# Side-chain changes in a nanobody designed against a Kp4 domain protein

The target was a killer toxin Kp4 domain-containing protein.

Target sequence: MVAIATVAGSVFGFFDSCNGSFRCDKGMSISCKGAFNRFNDDTVYNSFTSRTNHDCAAIYRCDGDFPSLTGRQLKDLFAPIYAGQGCTSCGSHAFNGGSCEVTLNFCSNCLDSGNPN

Starting nanobody, numbered sequentially along the chain: QVQLQESGGGLVQAGGSLRLSCAASGNISGINQMGWYRQAPGKEREFVAGIGDDEPEYADSVKGRFTISRDNAKNTVYLQMNSLKPEDTAVYYCAAKEKKTGTRYWGQGTQVTVSS

Folding the sequences together gives this model.
């Protein structure tokens, strides 16, 4: 019997957190809710798409392949950051086995990015 | 309760350098980020630099001239200010942030004056 040993390399995945910029503060939750609500419910979004509102960016990103997600699905992925995770300003929610995340974070020169609504 | 003590402010000629320090004490176990804001007369307080577990952050107006660093053993953050300009004249405030809540604590401030 031949045993084949595979060397598992270090794999860094995304994880849930309430981390963010030093500039994140408790008042940003209003701006950040405004930001992620700017995803259009029926549009399908690519990885590396962001929408901004005031000083907050709502960012969808994946490492590698990504699922096709509507704005409605993205909003459902952002909402737990303030609900079940208990974050008060900035944070991230990991999904797709840790290969994807949605993030709410501070931005100073806020620009929407990725595919259009 | 967290106490922040700034030091290192003063008067310096344009082009000169200063190094600010901020030591944190008290119930600091939850503090994961520290940084600096400044306020010039008649202006709103503005962000200068911040440091935590990730890469340091800088305001555009100070990038390349100021460097923030942290000594975790001393619970102290430093702001090295080079190539100072009269526009850098302000009271510099140390701030610390609690990881879980985002609560921000402030020092009393230290005056920096840059003469032309």
């Amino acid at each position: 019997m031949v045993a084949i040993a595979t060397v598992a390399g270090s794999v860094f995945g995304f994880f849930d957190s309430c981390n963010g910029s030093f500039r994140c503060d408790k008042g940003m939750s209003i701006s950040c809710k405004g930001a992620f609500n700017r995803f259009n419910d029926d549009t399908v979004y690519n990885s590396f798409t962001s929408r901004t509102n005031h000083d907050c960016a709502a960012i969808y990103r994946c490492d590698g392949d990504f699922p096709s997600l509507t704005g409605r699905q993205l909003k459902d992925l952002f909402a737990p950051i303030y609900a079940g995770q208990g974050c008060t300003s900035c944070g991230s929610h990991a999904f797709n086995g840790g290969s994807c995340e949605v993030t709410l974070n501070f931005c100073s020169n806020c620009l929407d990015s990725g595919n259009p609504n | 309760q967290v106490q922040l003590q700034e030091s290192g402010g003063g008067l310096v000629q344009a082009g000169g350098s200063l190094r600010l320090s901020c030591a944190a004490s008290g119930n600091i176990s939850g503090i994961n980020q520290m940084g600096w804001y400044r306020q010039a007369p008649g202006k709103e307080r503005e962000f200068v630099a911040g440091i935590g577990d990730d890469e340091p952050e800088y305001a555009d107006s100070v990038k390349g001239r100021f460097t923030i660093s942290r000594d975790n053993a001393k619970n102290t953050v430093y702001l090295q200010m080079n190539s100072l300009k009269p526009e850098d004249t302000a009271v510099y405030y140390c701030a610390a942030k609690e990881k879980k809540t985002g609560t921000r604590y402030w020092g009393q401030g230290t005056q920096v004056t840059v003469s032309s």

All structures and outcomes below were predicted computationally, and none was verified by experiment.

## CDR3 and the target's Cys18–Asp25 loop

The first variant was Lys97Arg/Thr101Arg, in CDR3. Lys97 had packed against target Phe22 and hydrogen-bonded to the backbone of target Ser21 and Cys24, while the Thr101 backbone bonded to target Thr88. The variant ranked better and became the parent sequence. Arg97 lost the Ser21 bond but added packing on Cys24, and Arg101 paired backbone to backbone with Thr88. Binder Ala95, Gly102 and Arg104 also gained contacts with target Phe22, Thr88 and Asp25, respectively. The broad guanidinium group at 97 may have fitted the loop better, although neither change was isolated.

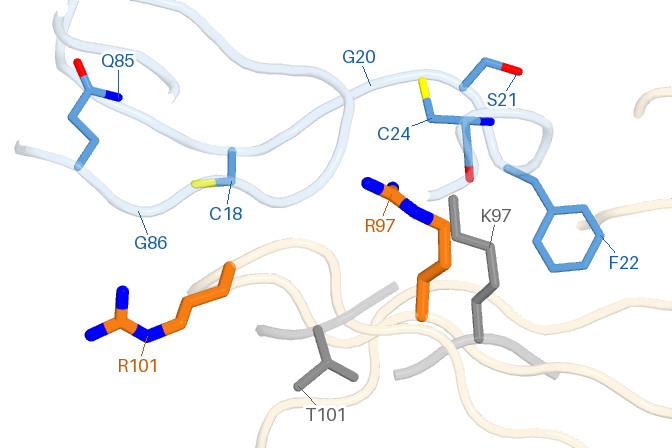
Lys97Arg/Thr101Arg near target Cys18, Phe22, Cys24 and Gly86, with old side chains gray, new ones orange and target residues blue. Throughout, dashed lines are the polar contacts of just the one model drawn; the text follows the consensus of the predictions, so the two can differ.

Gly50Leu/Gly102Met replaced a CDR2 glycine that grazed target Phe22 and a CDR3 glycine whose backbone bonded to target Thr88. The predicted effect was strongly negative, and the parent was kept. No reliable binding pose emerged. Either site may have lacked room for a side chain or needed glycine's backbone flexibility.

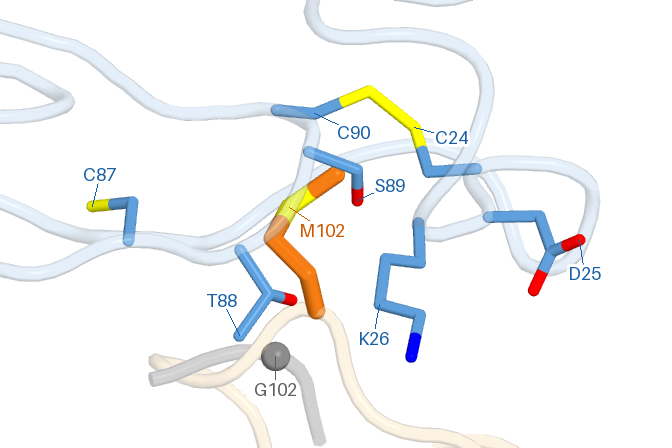
Gly102Met, overlaid on the parent's pose, near target Cys24, Thr88 and Ser89.

In Asn32Leu/Arg104Lys, the outgoing CDR1 asparagine had only brushed target Asn19. Arg104 had bonded to the backbone of target Phe22 and Cys24 and formed a salt bridge with target Asp25. This variant outperformed the parent in silico and replaced it. Leu32 packed against Asn19, and Lys104, still positively charged, preserved the arginine's interactions. Binder Arg97 traded its bond to the Cys24 backbone for bonding and packing at target Gly20. The added packing plausibly contributed.

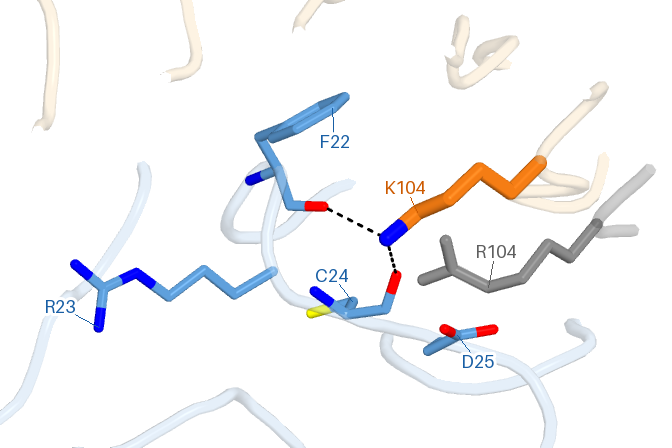
Arg104Lys beside target Phe22, Arg23, Cys24 and Asp25.

## CDR2 and the edges of the site

Glu57Gly/Ala59Leu altered CDR2, where Glu57 lay lightly against target Ser21, Phe22 and Arg23, and Ala59 made no persistent contact. It ranked worse and was dropped. Neither new residue engaged the target consistently, and binder Lys104 lost its salt bridge to target Asp25. Removing an acidic side chain near Arg23, or loosening CDR2 with a glycine, could have been responsible.

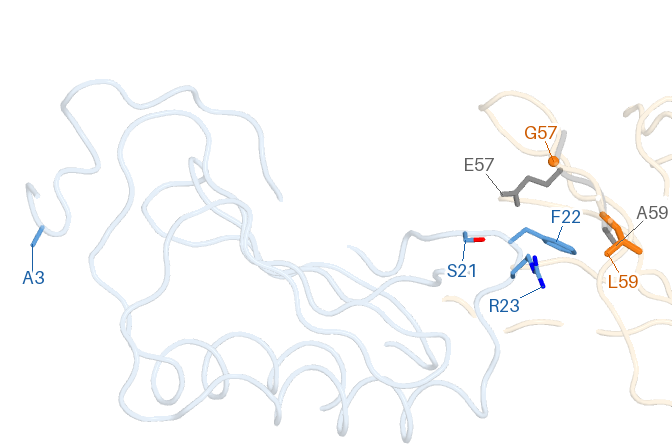
Glu57Gly/Ala59Leu with target Ser21, Phe22 and Arg23.

Met34Phe/Arg101Phe introduced aromatic rings at a CDR1 position that skimmed target Phe22 and at the CDR3 position whose backbone held target Thr88. The predicted effect was neutral, so the parent stayed. Phe34 remained marginal, while Phe101 kept the backbone bonds and packed on target Gly86. That gain may have been offset elsewhere, as binder Arg97 released target Gly20 and binder Lys104 lost its salt bridge.

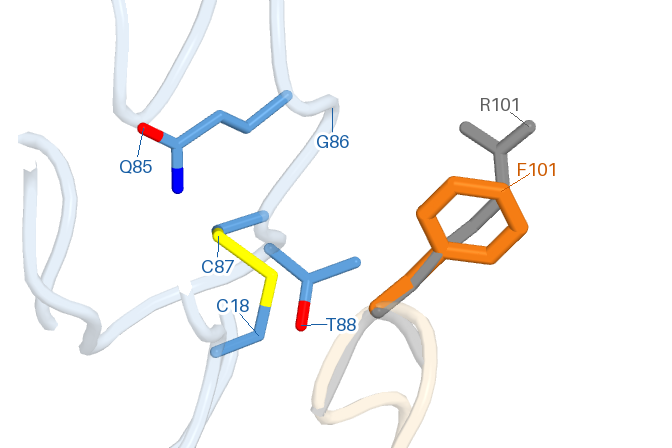
Arg101Phe beside target Gly86, Cys87 and Thr88.

Glu98Lys/Lys100Asn changed neighboring CDR3 residues: Glu98 had no stable target contact, and Lys100 just reached target Cys18. The variant underperformed by a wide margin in silico and was discarded. Asn100 made new hydrogen bonds with target Cys18 and Asn19, and binder Glu57 and Arg97 gained contacts at target Ser21. However, Arg97 lost its bonds to the Cys18 and Gly20 backbone, and binder Ala95 came away from target Phe22. The charge reversal at 98, still out of contact, may have disturbed the shape of CDR3.

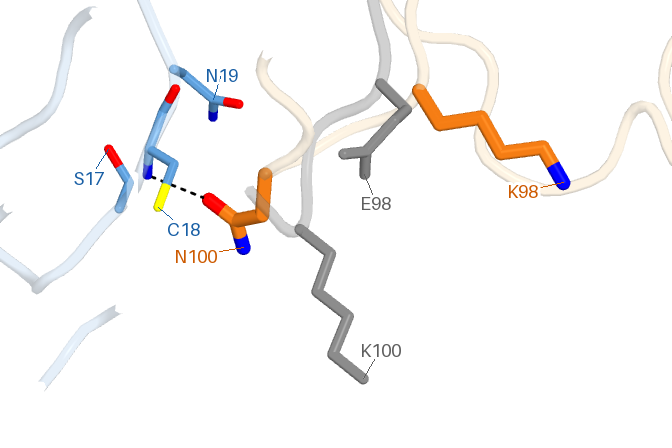
Glu98Lys/Lys100Asn near target Ser17, Cys18 and Asn19.

## Around target Asn19, Gly20 and Phe22

Gly35Leu/Glu57Ile placed branched hydrophobic residues where Gly35 had been in faint contact with target Phe22, and Glu57 with target Ser21 through Arg23. It ranked far worse and was not retained. The complex could not be modelled with confidence. Leu35 may have crowded the space occupied by Phe22, though the loss of Glu57 could also have mattered.

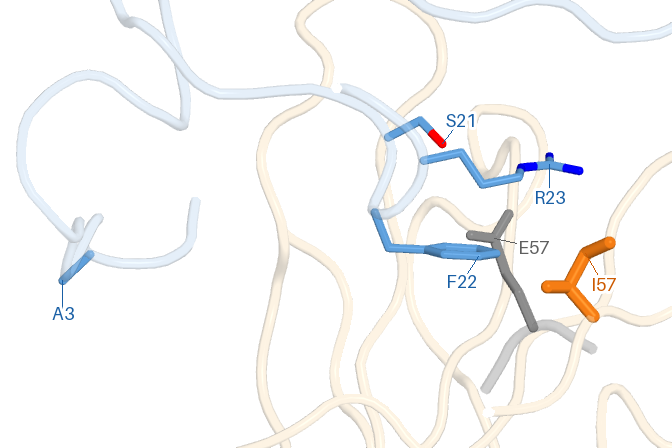
Glu57Ile with target Ser21, Phe22 and Arg23.

Gln33Asn/Tyr58Lys shortened a CDR1 amide that bonded to the backbone of target Gly20 and packed on target Phe22, and replaced a CDR2 tyrosine with no lasting target contact. The predicted effect was positive, and both changes entered the parent sequence. Asn33 kept the glutamine's interactions, and Lys58 stayed off the target. Binder Glu57 and Arg97 gained bonds to the backbone of target Phe22 and Ser21, respectively, although Arg97 stopped packing on Gly20. The shorter amide perhaps let the target loop settle more favorably, but an indirect effect of Lys58 remained possible.

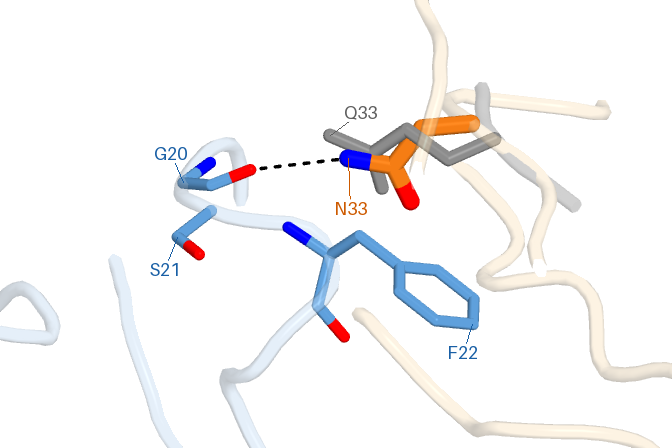
Gln33Asn beside target Gly20, Ser21 and Phe22.

Leu32Glu/Ala95Leu changed two packing residues, Leu32 against target Asn19 and Ala95 against target Phe22. The variant fell far below the parent in the ranking and was set aside. Its placement on the target was uncertain. Leucine may have been too large for a site where a methyl group already reached Phe22, and glutamate put a charge where a nonpolar side chain had packed.

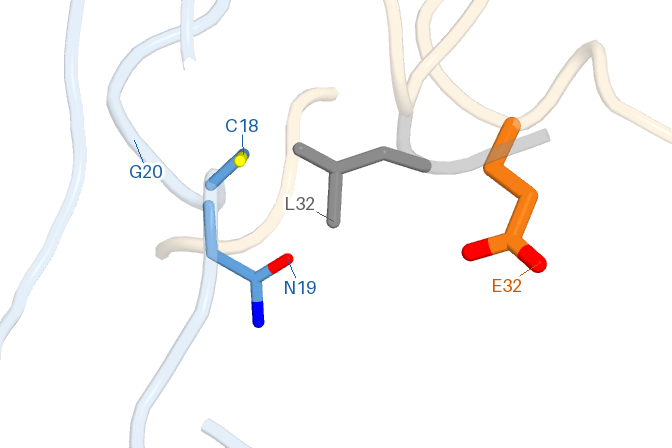
Leu32Glu near target Cys18, Asn19 and Gly20.

In Asn33Asp/Lys99Tyr, the original Asn33 had contacted the target's Gly20 backbone and Phe22 ring, whereas Lys99 had scarcely touched target Cys18. The predicted effect was large and negative, leaving the parent in place. Asp33 still packed on Phe22 but no longer bonded to Gly20, and Tyr99 made only glancing contacts. Binder Arg97 lost its Cys18 bond and its packing on target Phe22 and Cys24. Aspartate cannot normally donate a hydrogen bond to a backbone carbonyl as asparagine can, which probably contributed.

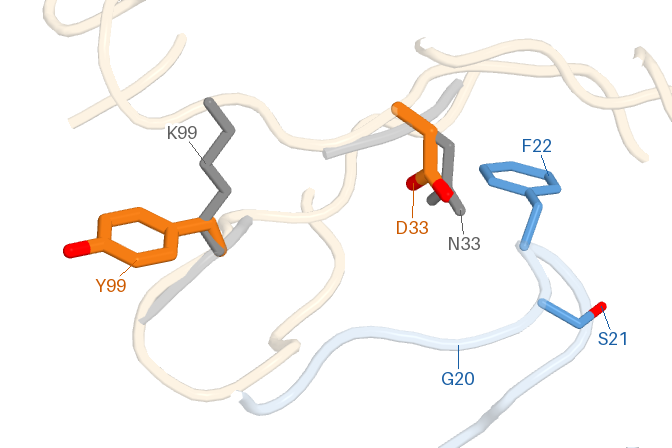
Asn33Asp/Lys99Tyr with target Gly20, Ser21 and Phe22.

## CDR3, CDR1 and the two target loops

Gly50Leu/Arg101Gln combined a change at the glycine bordering target Phe22 with one at the residue backbone-bonded to target Thr88. It underperformed severely in silico and was not carried forward. Again no dependable pose was found. Both variants containing Leu50 had behaved this way, while position 101 had accepted phenylalanine, so crowding at 50 was the likelier cause.

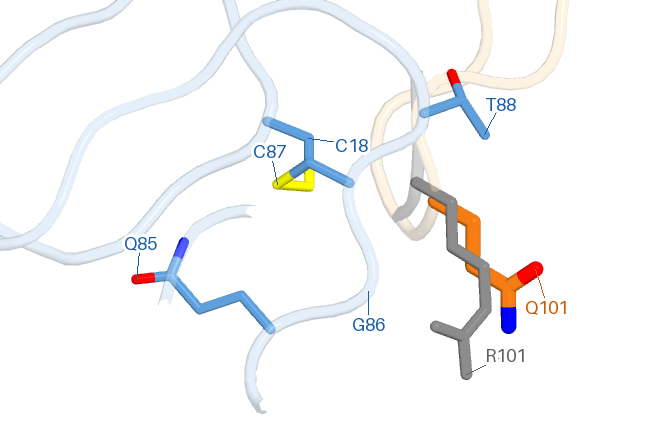
Arg101Gln, overlaid on the parent's pose, near target Gly86, Cys87 and Thr88.

Asn33Met/Arg97Lys replaced central hydrogen-bonding residues. Asn33 had bonded to the backbone of target Gly20, and Arg97 to that of target Cys18, Gly20 and Ser21; both packed on target Phe22, and Arg97 also on target Cys24. The variant ranked worse, and the parent stood. Met33 offered only packing, and Lys97 kept just the Gly20 bond and Phe22 contact. Added packing by binder Lys104 on Phe22 and target Asp25 apparently did not make up for the thinner hydrogen-bond network.

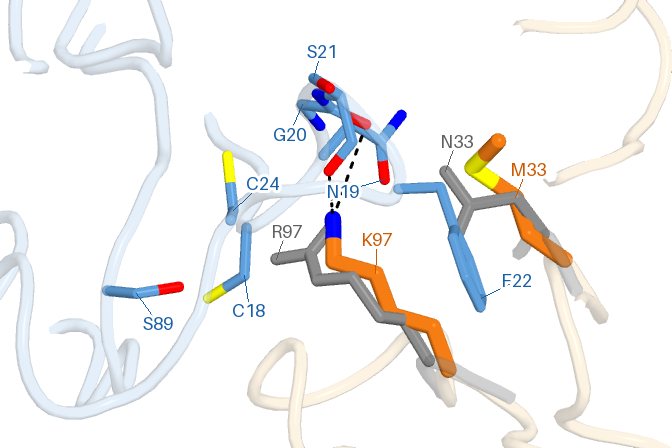
Asn33Met/Arg97Lys near target Cys18, Gly20, Ser21, Phe22 and Cys24.

Arg97Lys/Arg101Lys preserved the charge of both the arginine spanning the target's Cys18–Cys24 stretch and the one adjoining target Thr88. The predicted effect was negative, and the arginines were retained. Lys101 maintained the backbone bonds to Thr88, but Lys97 was left packing on target Phe22 alone. Charge therefore seemed insufficient at 97, where guanidinium can reach several backbone carbonyls more readily than lysine's single amino group.

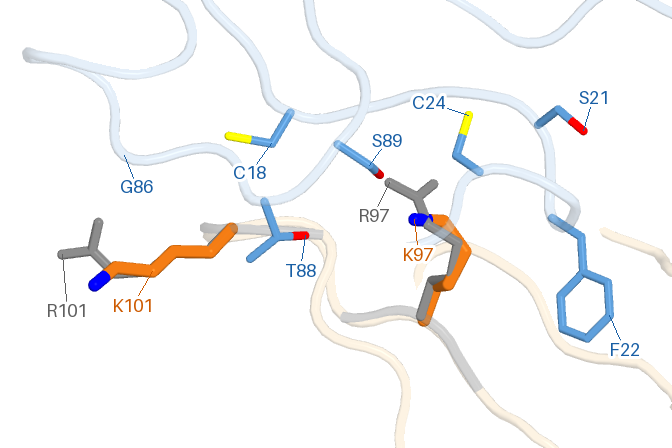
Arg97Lys/Arg101Lys with target Cys18, Ser21, Phe22, Cys24 and Thr88.

Leu32Val/Arg101Ile put β-branched residues in place of the leucine resting on target Asn19 and the arginine paired with target Thr88. This variant ranked much worse and was abandoned. The shorter Val32 hardly reached Asn19, and binder Arg97 lost its bond to target Ser21. Yet Ile101 kept its backbone bonds and packed on target Gly86 and Thr88, and framework Arg45 gained a salt bridge to target Asp25. The contacts did not explain so large a drop.

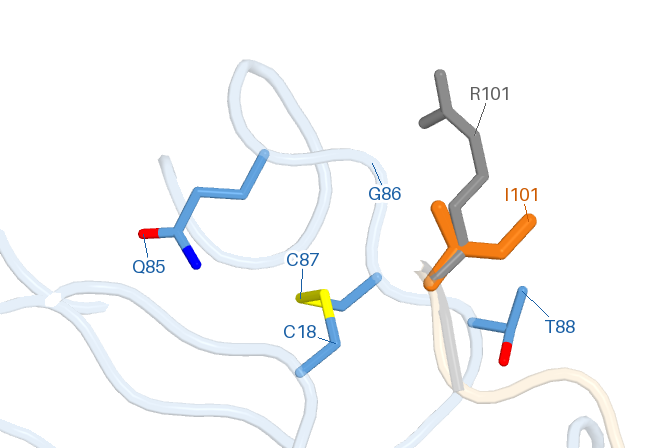
Arg101Ile beside target Gly86, Cys87 and Thr88.

Leu32Phe/Gly102Leu enlarged the residue packed on target Asn19 and the glycine bonded to target Thr88. The predicted effect was sharply negative, so the parent was unchanged. No well-defined complex was obtained. This echoed the Met102 variant and suggested little tolerance for bulk at 102, although each had carried a second change.

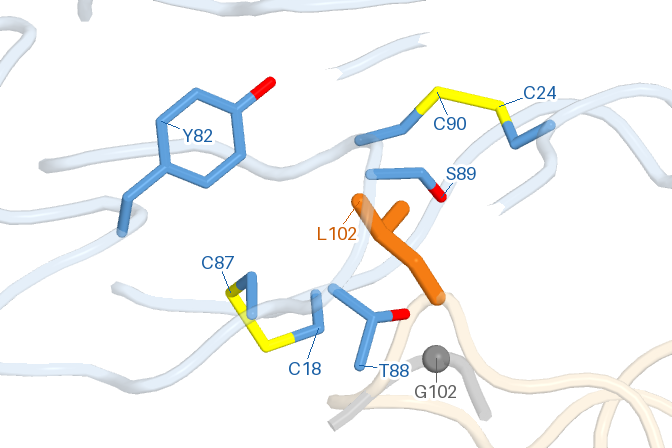
Gly102Leu, overlaid on the parent's pose, near target Cys24, Cys87, Thr88 and Ser89.

Leu32Tyr/Lys99Ser exchanged the leucine against target Asn19 and the lysine at the fringe of target Cys18. It underperformed in silico and was not adopted. Tyr32 packed on both Asn19 and target Gly20, while Ser99 touched the loop only lightly. The contacts gave no clear reason for the decline. Because an aromatic ring could evidently be accommodated at 32, Leu102 became the stronger suspect in the preceding variant.

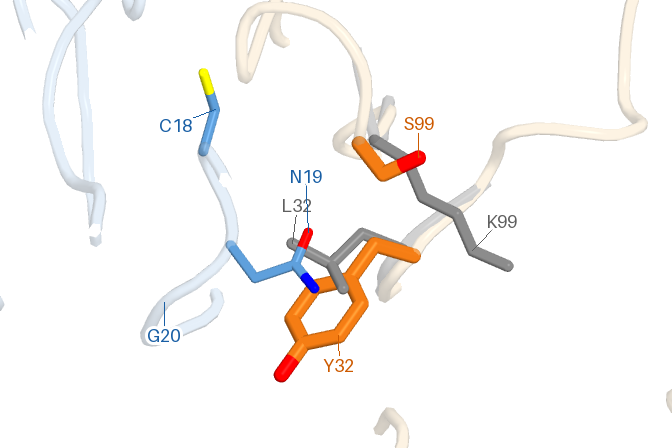
Leu32Tyr/Lys99Ser near target Cys18, Asn19 and Gly20.

## The interface as a whole

The best design carried Asn32Leu/Gln33Asn/Tyr58Lys/Lys97Arg/Thr101Arg/Arg104Lys. It ranked far better than the starting nanobody, and its interface was predicted with confidence.

Final sequence: QVQLQESGGGLVQAGGSLRLSCAASGNISGILNMGWYRQAPGKEREFVAGIGDDEPEKADSVKGRFTISRDNAKNTVYLQMNSLKPEDTAVYYCAAREKKRGTKYWGQGTQVTVSS

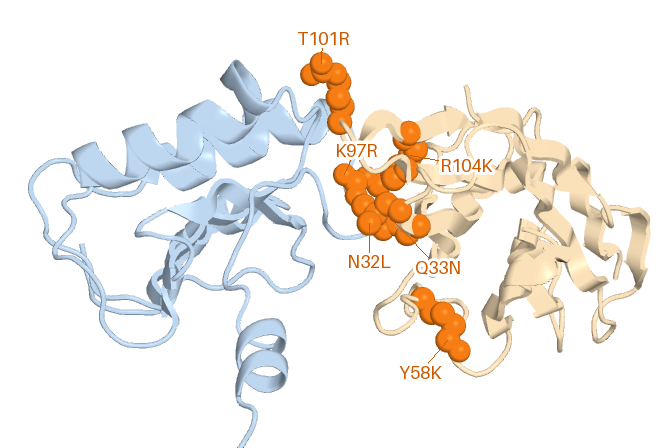
The final complex, with the target pale blue, the binder pale orange and side chains differing from the start as orange spheres.

The predictions favored a binder that enclosed target Phe22 and hydrogen-bonded to the loop backbone around it. Binder Asn33, Ala95 and Arg97, with framework Tyr37 and Phe47, packed on the ring. Arginine at 97 and an amide at 33 supplied donors to the backbone, Glu57 engaged target Ser21 and Phe22, and a basic residue at 104 reached the backbone of target Phe22 and Cys24. Leucine was preferred at 32, against target Asn19. Binder positions 101 and 102 held target Thr88 through their backbones, with arginine or phenylalanine acceptable at 101.

Since changes always came in pairs, individual assignments remained inferences. The predictions argued against bulk at binder Gly50 and Gly102, and more tentatively at Gly35 and Ala95. They also disfavored replacing Glu57, reversing the charge at 98, and seeking extra peripheral contacts at the expense of the hydrogen bonds made by Asn33 and Arg97.